# Shaping a minibinder to the loops of a Knr4/Smi1-like protein

A site built largely from loops poses a mixed chemical problem: greasy side chains need covering, while nearby backbone groups need hydrogen-bond partners. The target here, a Knr4/Smi1-like domain-containing protein from Sphingobacterium, presents both to a helical minibinder of 67 residues. All structures and binding outcomes below are predictions from modeled complexes, and none is measured.

Target sequence: MLLELLQNKWKREGIKTFIPVRNNELISFQKTNNIVLPPDLIKYFNVLNGTGSEYTDTLYEFYALNKVKTINEEFENWKGIPNYRELLNIISSPGELYVFANYQFNLYVYAIRLYTELKKENEVYVFCGGDYKIIGNTFSKFLEEYINDSDLIRI

Starting binder: SRSKRRIADIVEENLEAFPEQTVEDVEDYIERIKGDEEFAEYANELIDVLRTENSIEALKEVLREWR

Co-folded model of the target and the binder:
């Protein structure tokens, strides 16, 4: 199963413990942000919930739910390179984009578009400052590319 | 050391990605790396080079020695 592969990958890359999110925290997150989480993302937080504020050996840090916030909130005070302030001026509906991971001290940043209602698709982006692309249309598709170390997750 | 080589690779990748960045930009990036306990001491050394030499070229010489 995809999450078992992810967990094994992270263990091999130095992540020792996982602290899953409880269902009441997921409900609270959705209510506070007025969004609906897709089922695959819910399951991911219920099982793994990121990398525990650590970078993996390959320099990815995946955020626990309580640190997931919009690109507006992440980058409103950002200064320097990559120019993430520029991103906020060019991408549509930045308040819908929730940051869940970074690579190599924010060289790349990963976000998922979340909506006020359940959607079949939730686009996953990679950003490098004002440069961006869509990796896939679900969190699960992103995880497949990440586990396979696909070039699609890099700019 | 392994950590020394790793931070050198990290900083080199940033320099390659952003060849026109300023000394201040590079210093800011290394300041973010300093927040990681594995790299903190090495990041401080690189920051000292940048502050002393005010030169990305001097930084690159140190990175080459560390790799």
């Amino acid at each position: 199963m995809l999450l078992e592969l992810l967990q094994n990958k992270w263990k091999r890359e130095g992540i020792k413990t996982f602290i899953p999110v409880r269902n009441n925290e997921l409900i609270s997150f959705q209510k506070t942000n007025n969004i609906v989480l897709p089922p695959d993302l819910i399951k991911y937080f219920n099982v793994l919930n990121g990398t525990g504020s650590e970078y993996t050996d390959t320099l990815y840090e995946f955020y626990a739910l309580n640190k997931v916030k919009t690109i507006n909130e992440e980058f409103e005070n950002w200064k320097g390179i990559p120019n993430y302030r520029e991103l906020l001026n060019i991408i549509s509906s930045p308040g819908e984009l929730y940051v869940f991971a970074n690579y190599q001290f924010n060289l790349y940043v990963y976000a998922i578009r979340l909506y006020t209602e359940l959607k079949k698709e939730n686009e996953v982006y990679v950003f490098c400052g004002g440069d961006y692309k869509i990796i896939g249309n679900t969190f699960s598709k992103f995880l497949e590319e990440y586990i396979n170390d696909s070039d699609l997750i890099r700019i | 050391s392994r950590s020394k080589r790793r931070i050198a690779d990290i900083v080199e990748e940033n320099l390659e990605a952003f060849p026109e960045q300023t000394v201040e930009d590079v210093e800011d990036y290394i300041e973010r790396i300093k927040g990681d306990e594995e790299f903190a001491e090495y990041a401080n050394e690189l920051i000292d080079v940048l502050r002393t030499e005010n030169s990305i070229e001097a930084l690159k010489e140190v990175l080459r020695e560390w790799r």

Each trial makes substitutions in the binder and is compared with the reference, the best design so far.

## The target's loops around Asp57, Ile81 and Phe105

Trial 1 combines Arg6Lys, Gln21Trp and Asp25Trp, and the variant is predicted to be a much weaker binder than the starting design. In the reference, Arg6 on helix 1 hydrogen-bonds to the backbone of the target's Asp57. The binder's loop residue Gln21 grazes the target's Ile81, and Asp25 on helix 2 rests against it. The variant has no reliable placement. The tryptophans may crowd this spot, but no single substitution can be blamed.

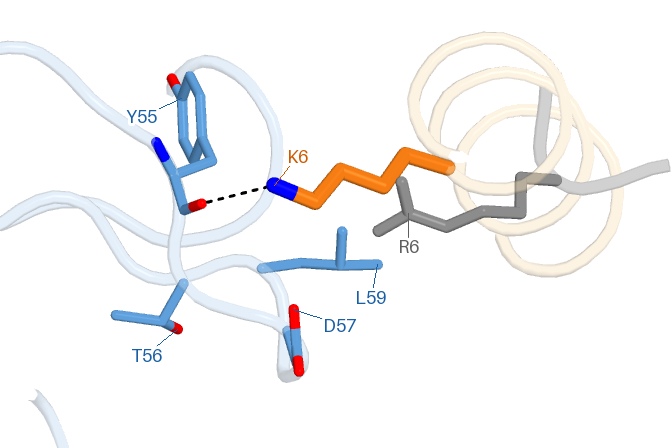
Arg6Lys beside the target's Tyr55, Thr56, Asp57 and Leu59, with the old side chain gray, the new one orange and target residues blue. These views use one predicted model apiece and draw its polar contacts as dashes; a bond that most other predictions lack is treated as absent in the text.

In trial 2, Tyr29Lys seems to strongly disfavor complex formation in the model. The binder's Tyr29, on helix 2, hydrogen-bonds to the backbone of the target's Gln104, and with lysine the binding position becomes uncertain. Lysine can also donate hydrogen bonds, but a flexible, charged chain is probably a poor stand-in for a rigid ring.

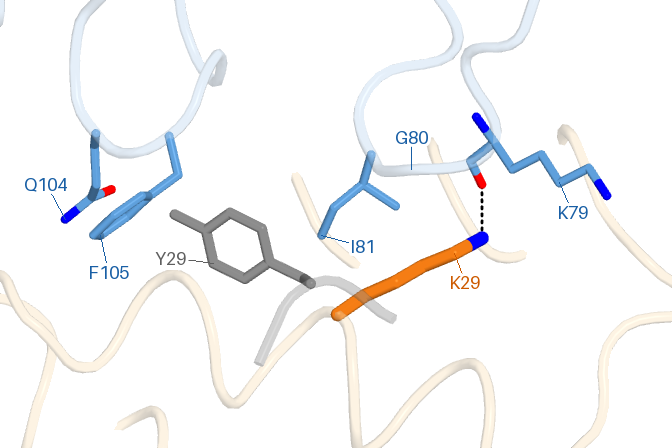
Tyr29Lys with the target's Lys79, Gly80, Ile81, Gln104 and Phe105.

Once Ile33Ala is made in trial 3, the binder is expected to grip far more loosely. Alanine on helix 2 still touches the target's Phe105, but the binder's Asp36 leaves that ring and its Ile10 loses a backbone hydrogen bond to the target's Gln104. New polar contacts from the binder's Arg2 and Arg32 do not compensate. A methyl group is probably too small to support the surrounding packing.

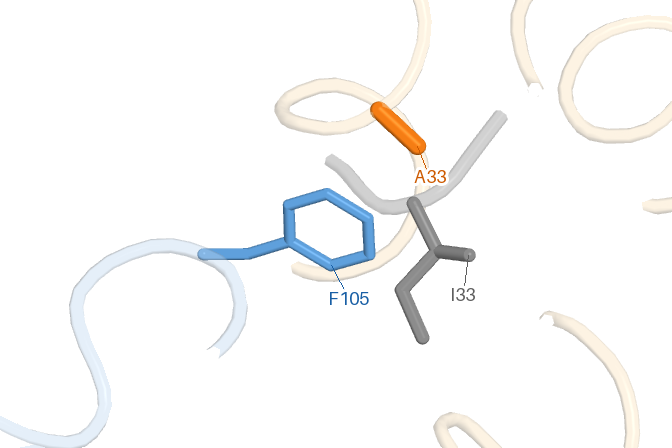
Ile33Ala with the target's Phe105.

In trial 4, Arg32Lys keeps predicted binding steady. Lysine on helix 2 lies against the target's Trp78 as arginine does, but drops the hydrogen bond to the backbone of the target's Ile81. That bond appears dispensable, and without a gain the reference stays.

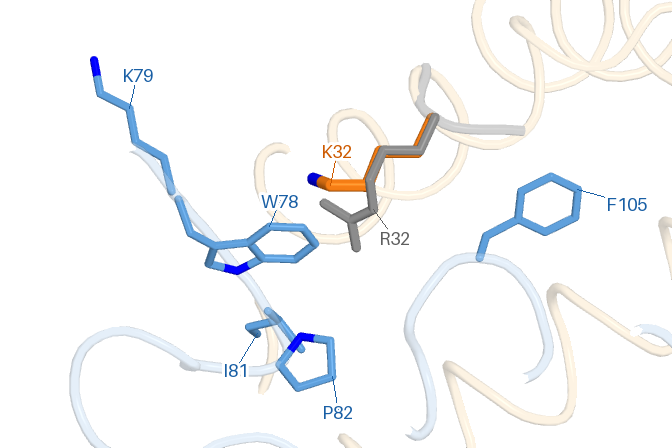
Arg32Lys with the target's Trp78, Lys79, Ile81, Pro82 and Phe105.

Trial 5, Phe39Leu, gives a much weaker predicted binder. From helix 3, the binder's Phe39 meets the target's Phe105, whereas leucine keeps no lasting contact with the target. Being hydrophobic is apparently not enough, and the ring's reach and broad face likely matter.

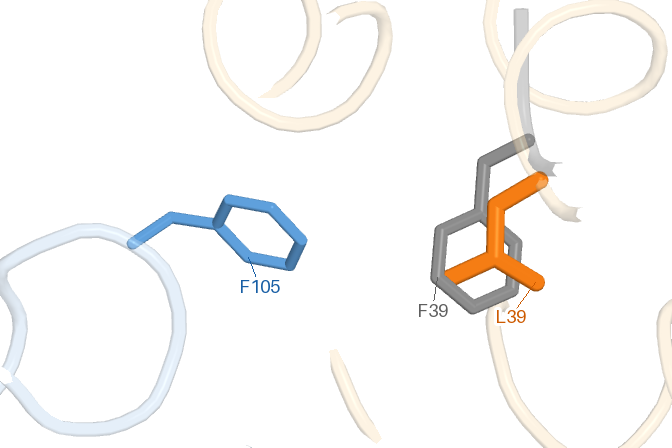
Phe39Leu with the target's Phe105.

In trial 6, Asp25Phe is predicted to strongly disfavor the complex. The binder's aspartate sits against the target's Ile81, so a greasy replacement sounds reasonable, yet the variant finds no convincing placement. Together with the tryptophan tried earlier, this suggests little room for a large ring.

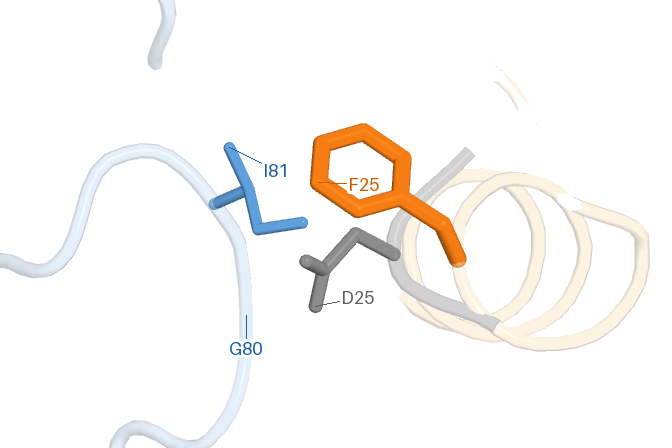
Asp25Phe with the target's Gly80 and Ile81.

With Ile10Val in trial 7, the binder is expected to grip more tightly, and this variant replaces the starting design as the reference. Valine on helix 1 stays against the target's Gln104 and Phe105, giving up contact with the target's Leu59 and the backbone hydrogen bond to Gln104. Meanwhile, the binder's Arg2 and Arg6 gain salt bridges to the target's Asp57. The smaller side chain may let the helix settle where these charges can pair.

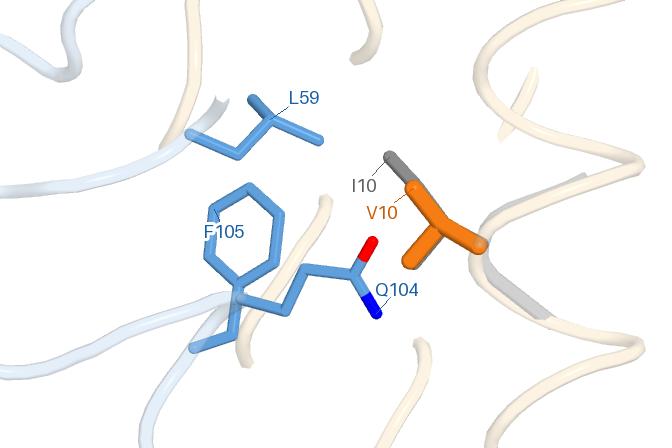
Ile10Val with the target's Leu59, Gln104 and Phe105.

In trial 8, Asp36Asn raises predicted binding and is carried forward. Both versions of this binder loop residue touch the target's Phe105, so the contacts do not explain the gain. One possibility is that a neutral amide costs less than a carboxylate to shield from water beside an aromatic ring.

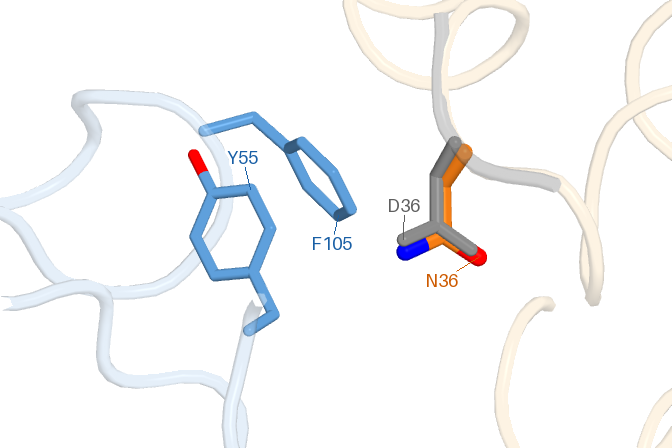
Asp36Asn with the target's Tyr55 and Phe105.

## The surface from the target's Trp78 to Tyr108

Trial 9 pairs Ala17Gly with Arg32Glu, making a much weaker predicted binder than the reference. Neither residue at binder position 17 holds a contact. Glutamate still lies on the target's Trp78 but cannot donate arginine's hydrogen bonds to the backbone of the target's Ile81 and Phe105. The binder also loses its Arg6 salt bridge and Val10's contact with that phenylalanine. The charge reversal could be responsible, as could glycine loosening helix 1.

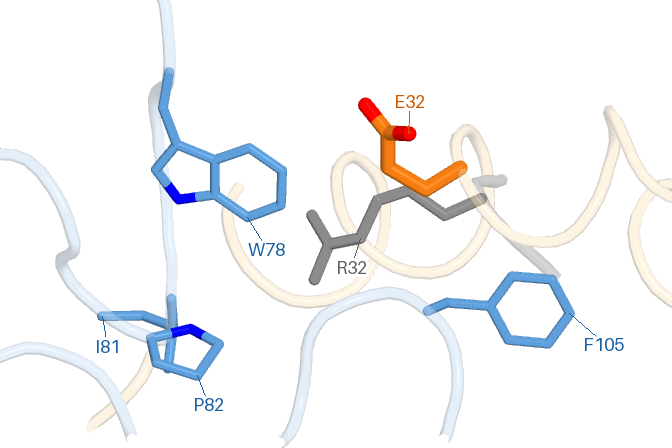
Arg32Glu with the target's Trp78, Ile81, Pro82 and Phe105.

In trial 10, Phe18His seems to disfavor complex formation in the model. The binder's Phe18 extends from a loop onto the target's Ile81, Pro82, Leu107 and Cys128, while histidine retains only the isoleucine and proline. Its more polar ring probably suits this greasy patch less well.

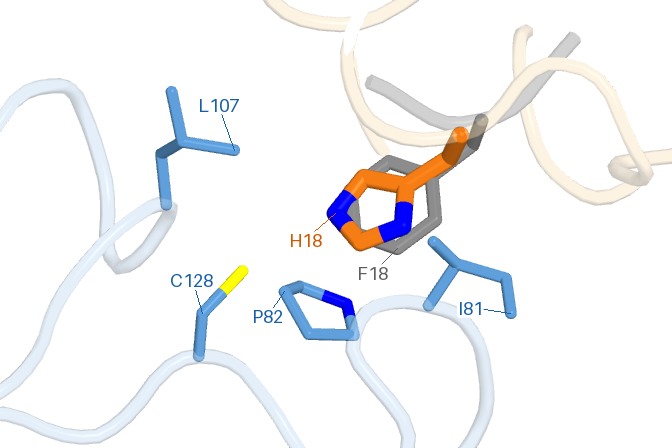
Phe18His with the target's Ile81, Pro82, Leu107 and Cys128.

Once Glu13His and Ala17Lys are made in trial 11, the binder is expected to grip more tightly, and both join the reference. Histidine on helix 1 preserves glutamate's hydrogen bond to the target's Gln104 and its packing against the target's Leu107, but loses the bond to the target's Tyr103. Lysine reaches where alanine does not, lying against the target's Tyr108 and hydrogen-bonding to the backbone of the target's Ile155. This wider footprint is a plausible cause, though neither substitution is tested alone.

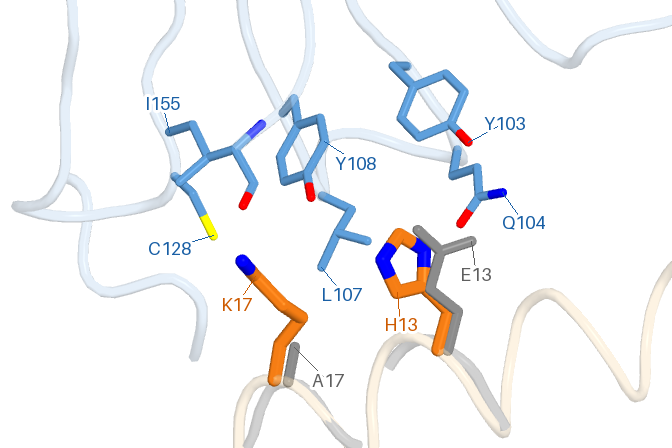
Glu13His and Ala17Lys with the target's Tyr103, Gln104, Leu107, Tyr108, Cys128 and Ile155.

In trial 12, Arg32Met leaves predicted binding about level, so arginine stays. Methionine keeps the contact with the target's Trp78 without bonding to the backbone of the target's Ile81, and the binder's Val10 slips off the target's Phe105. As with lysine, a long, flexible chain against the tryptophan seems sufficient, here even without a charge.

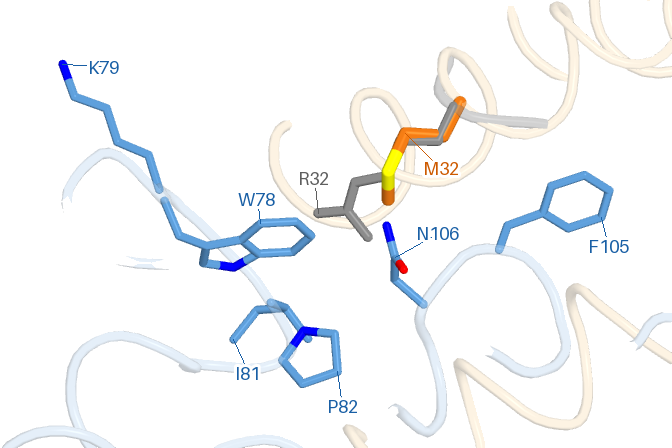
Arg32Met with the target's Trp78, Lys79, Ile81, Pro82, Phe105 and Asn106.

## The contacts around the target's Ile81 and Phe105

Trial 13 combines Phe18Asn and Ile33Asp, and the variant is predicted to bind far more weakly, with no dependable placement. In the reference, the binder's Phe18 covers the target's Ile81, Pro82 and Cys128, and its Ile33 meets the target's Phe105. Both substitutions put polar groups at nonpolar contacts, so either or both could account for the loss.

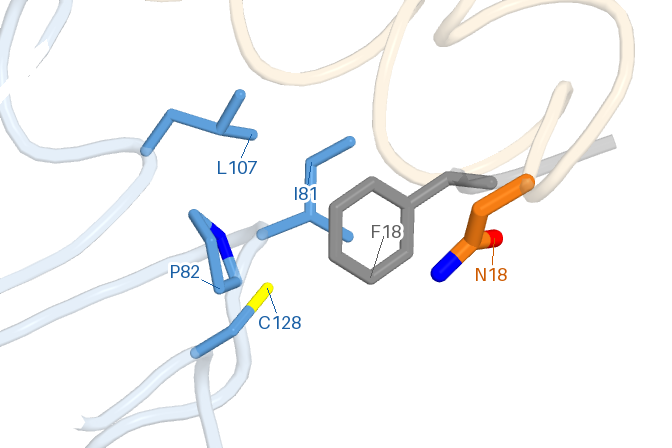
Phe18Asn, with the variant laid onto the earlier design's pose, beside the target's Ile81, Pro82, Leu107 and Cys128.

In trial 14, Asn14Ala, Gln21Ala and Ile33Val together are predicted to favor the complex, and this variant becomes the reference. Each keeps its predecessor's contacts: Ala14 brushes the target's Ile81 and Leu107, Ala21 rests on that isoleucine, and Val33 meets the target's Phe105. Nearby, the binder's Asp25 shifts from the target's Ile81 to Gly80, its Tyr29 settles against that isoleucine, and its Arg32 gains a hydrogen bond to the backbone of the target's Lys79. Trimming may allow a closer fit, but the credit belongs to the set.

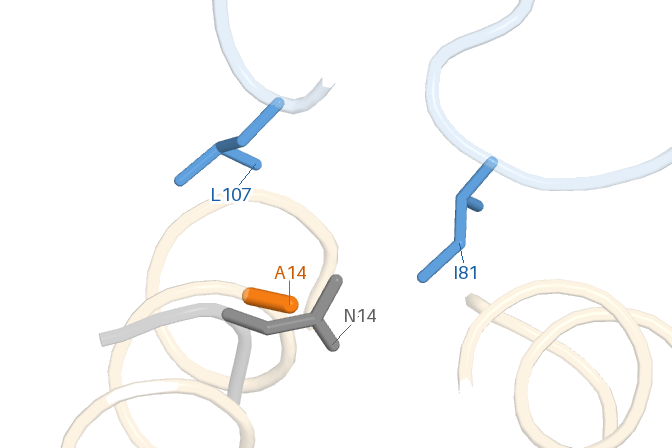
Asn14Ala with the target's Ile81 and Leu107.

With Arg6His, Tyr29Asp and Arg32Phe in trial 15, the binder is expected to grip much more loosely. Histidine touches the target's Leu59 in place of arginine's salt bridge and hydrogen bond to the target's Asp57. Aspartate contacts the target's Ile81, including its backbone, but loses tyrosine's hold on the target's Gln104 and Phe105. Phenylalanine spreads over the target's Trp78, Phe105 and Asn106 while giving up arginine's backbone bonds. The new contacts apparently cannot replace the old, though the individual costs are unresolved.

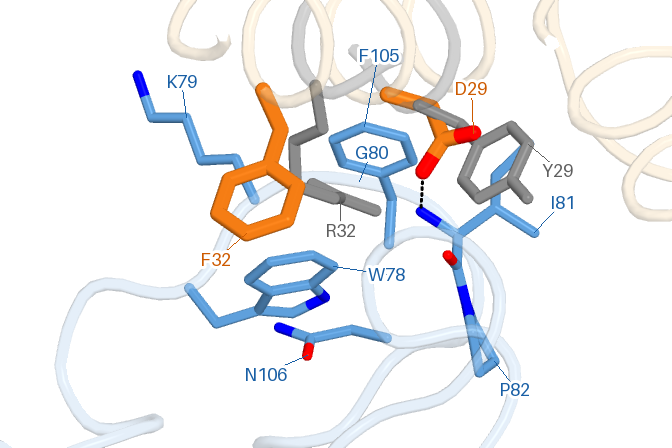
Arg32Phe and Tyr29Asp with the target's Trp78, Lys79, Gly80, Ile81, Pro82, Phe105 and Asn106.

In trial 16, Phe18Val keeps predicted binding steady and is not adopted. Valine holds the target's Ile81 and Pro82 but no longer reaches the target's Cys128. New contacts from the binder's His13 to the target's Tyr108, and from its Lys17 to the target's Leu107, may offset this and several losses along helix 2. Histidine also lacks the cysteine contact yet fares worse, albeit in an earlier reference, which suggests that nonpolar character matters more than a ring here.

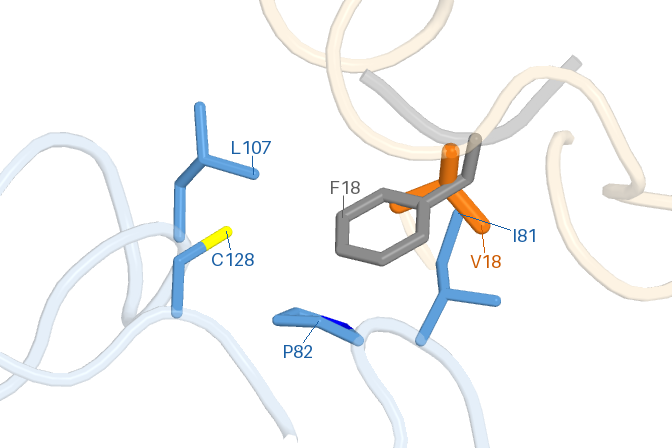
Phe18Val with the target's Ile81, Pro82, Leu107 and Cys128.

## What the target wants from a binder

The best design is the one from trial 14, carrying Ile10Val, Glu13His, Asn14Ala, Ala17Lys, Gln21Ala, Ile33Val and Asp36Asn. It is predicted to bind far better than the starting design, with a confidently modeled interface.

Final binder: SRSKRRIADVVEHALEKFPEATVEDVEDYIERVKGNEEFAEYANELIDVLRTENSIEALKEVLREWR

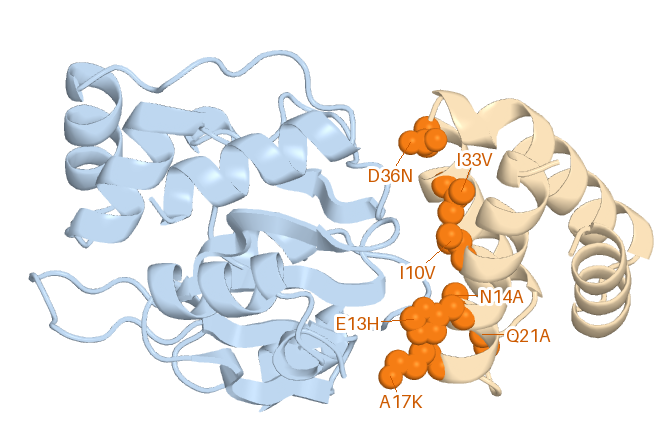
The whole final complex, with the target pale blue, the binder pale orange and side chains that differ from the start as orange spheres.

The predictions favor surrounding the target's Phe105 with the binder's aromatic Tyr29 and Phe39, compact Val10 and Val33, and neutral Asn36. The tyrosine also anchors to the backbone of the target's Gln104. Against the target's Ile81 and Pro82, they favor a nonpolar residue at binder position 18, either phenylalanine or valine. Small residues at binder positions 14 and 21 fit nearby, though they are supported only together with Val33.

Toward the edges, the favored design pairs the binder's Arg2 and Arg6 with the target's Asp57. Its His13 and Lys17, supported as a pair, reach the target's Gln104, Leu107, Tyr108 and Ile155. Binder position 32 accepts arginine, lysine or methionine against the target's Trp78.

The predictions argue against a large ring at binder position 25, a charged replacement for Tyr29, a polar residue at 18, and shrinking position 33 to alanine or position 39 to leucine.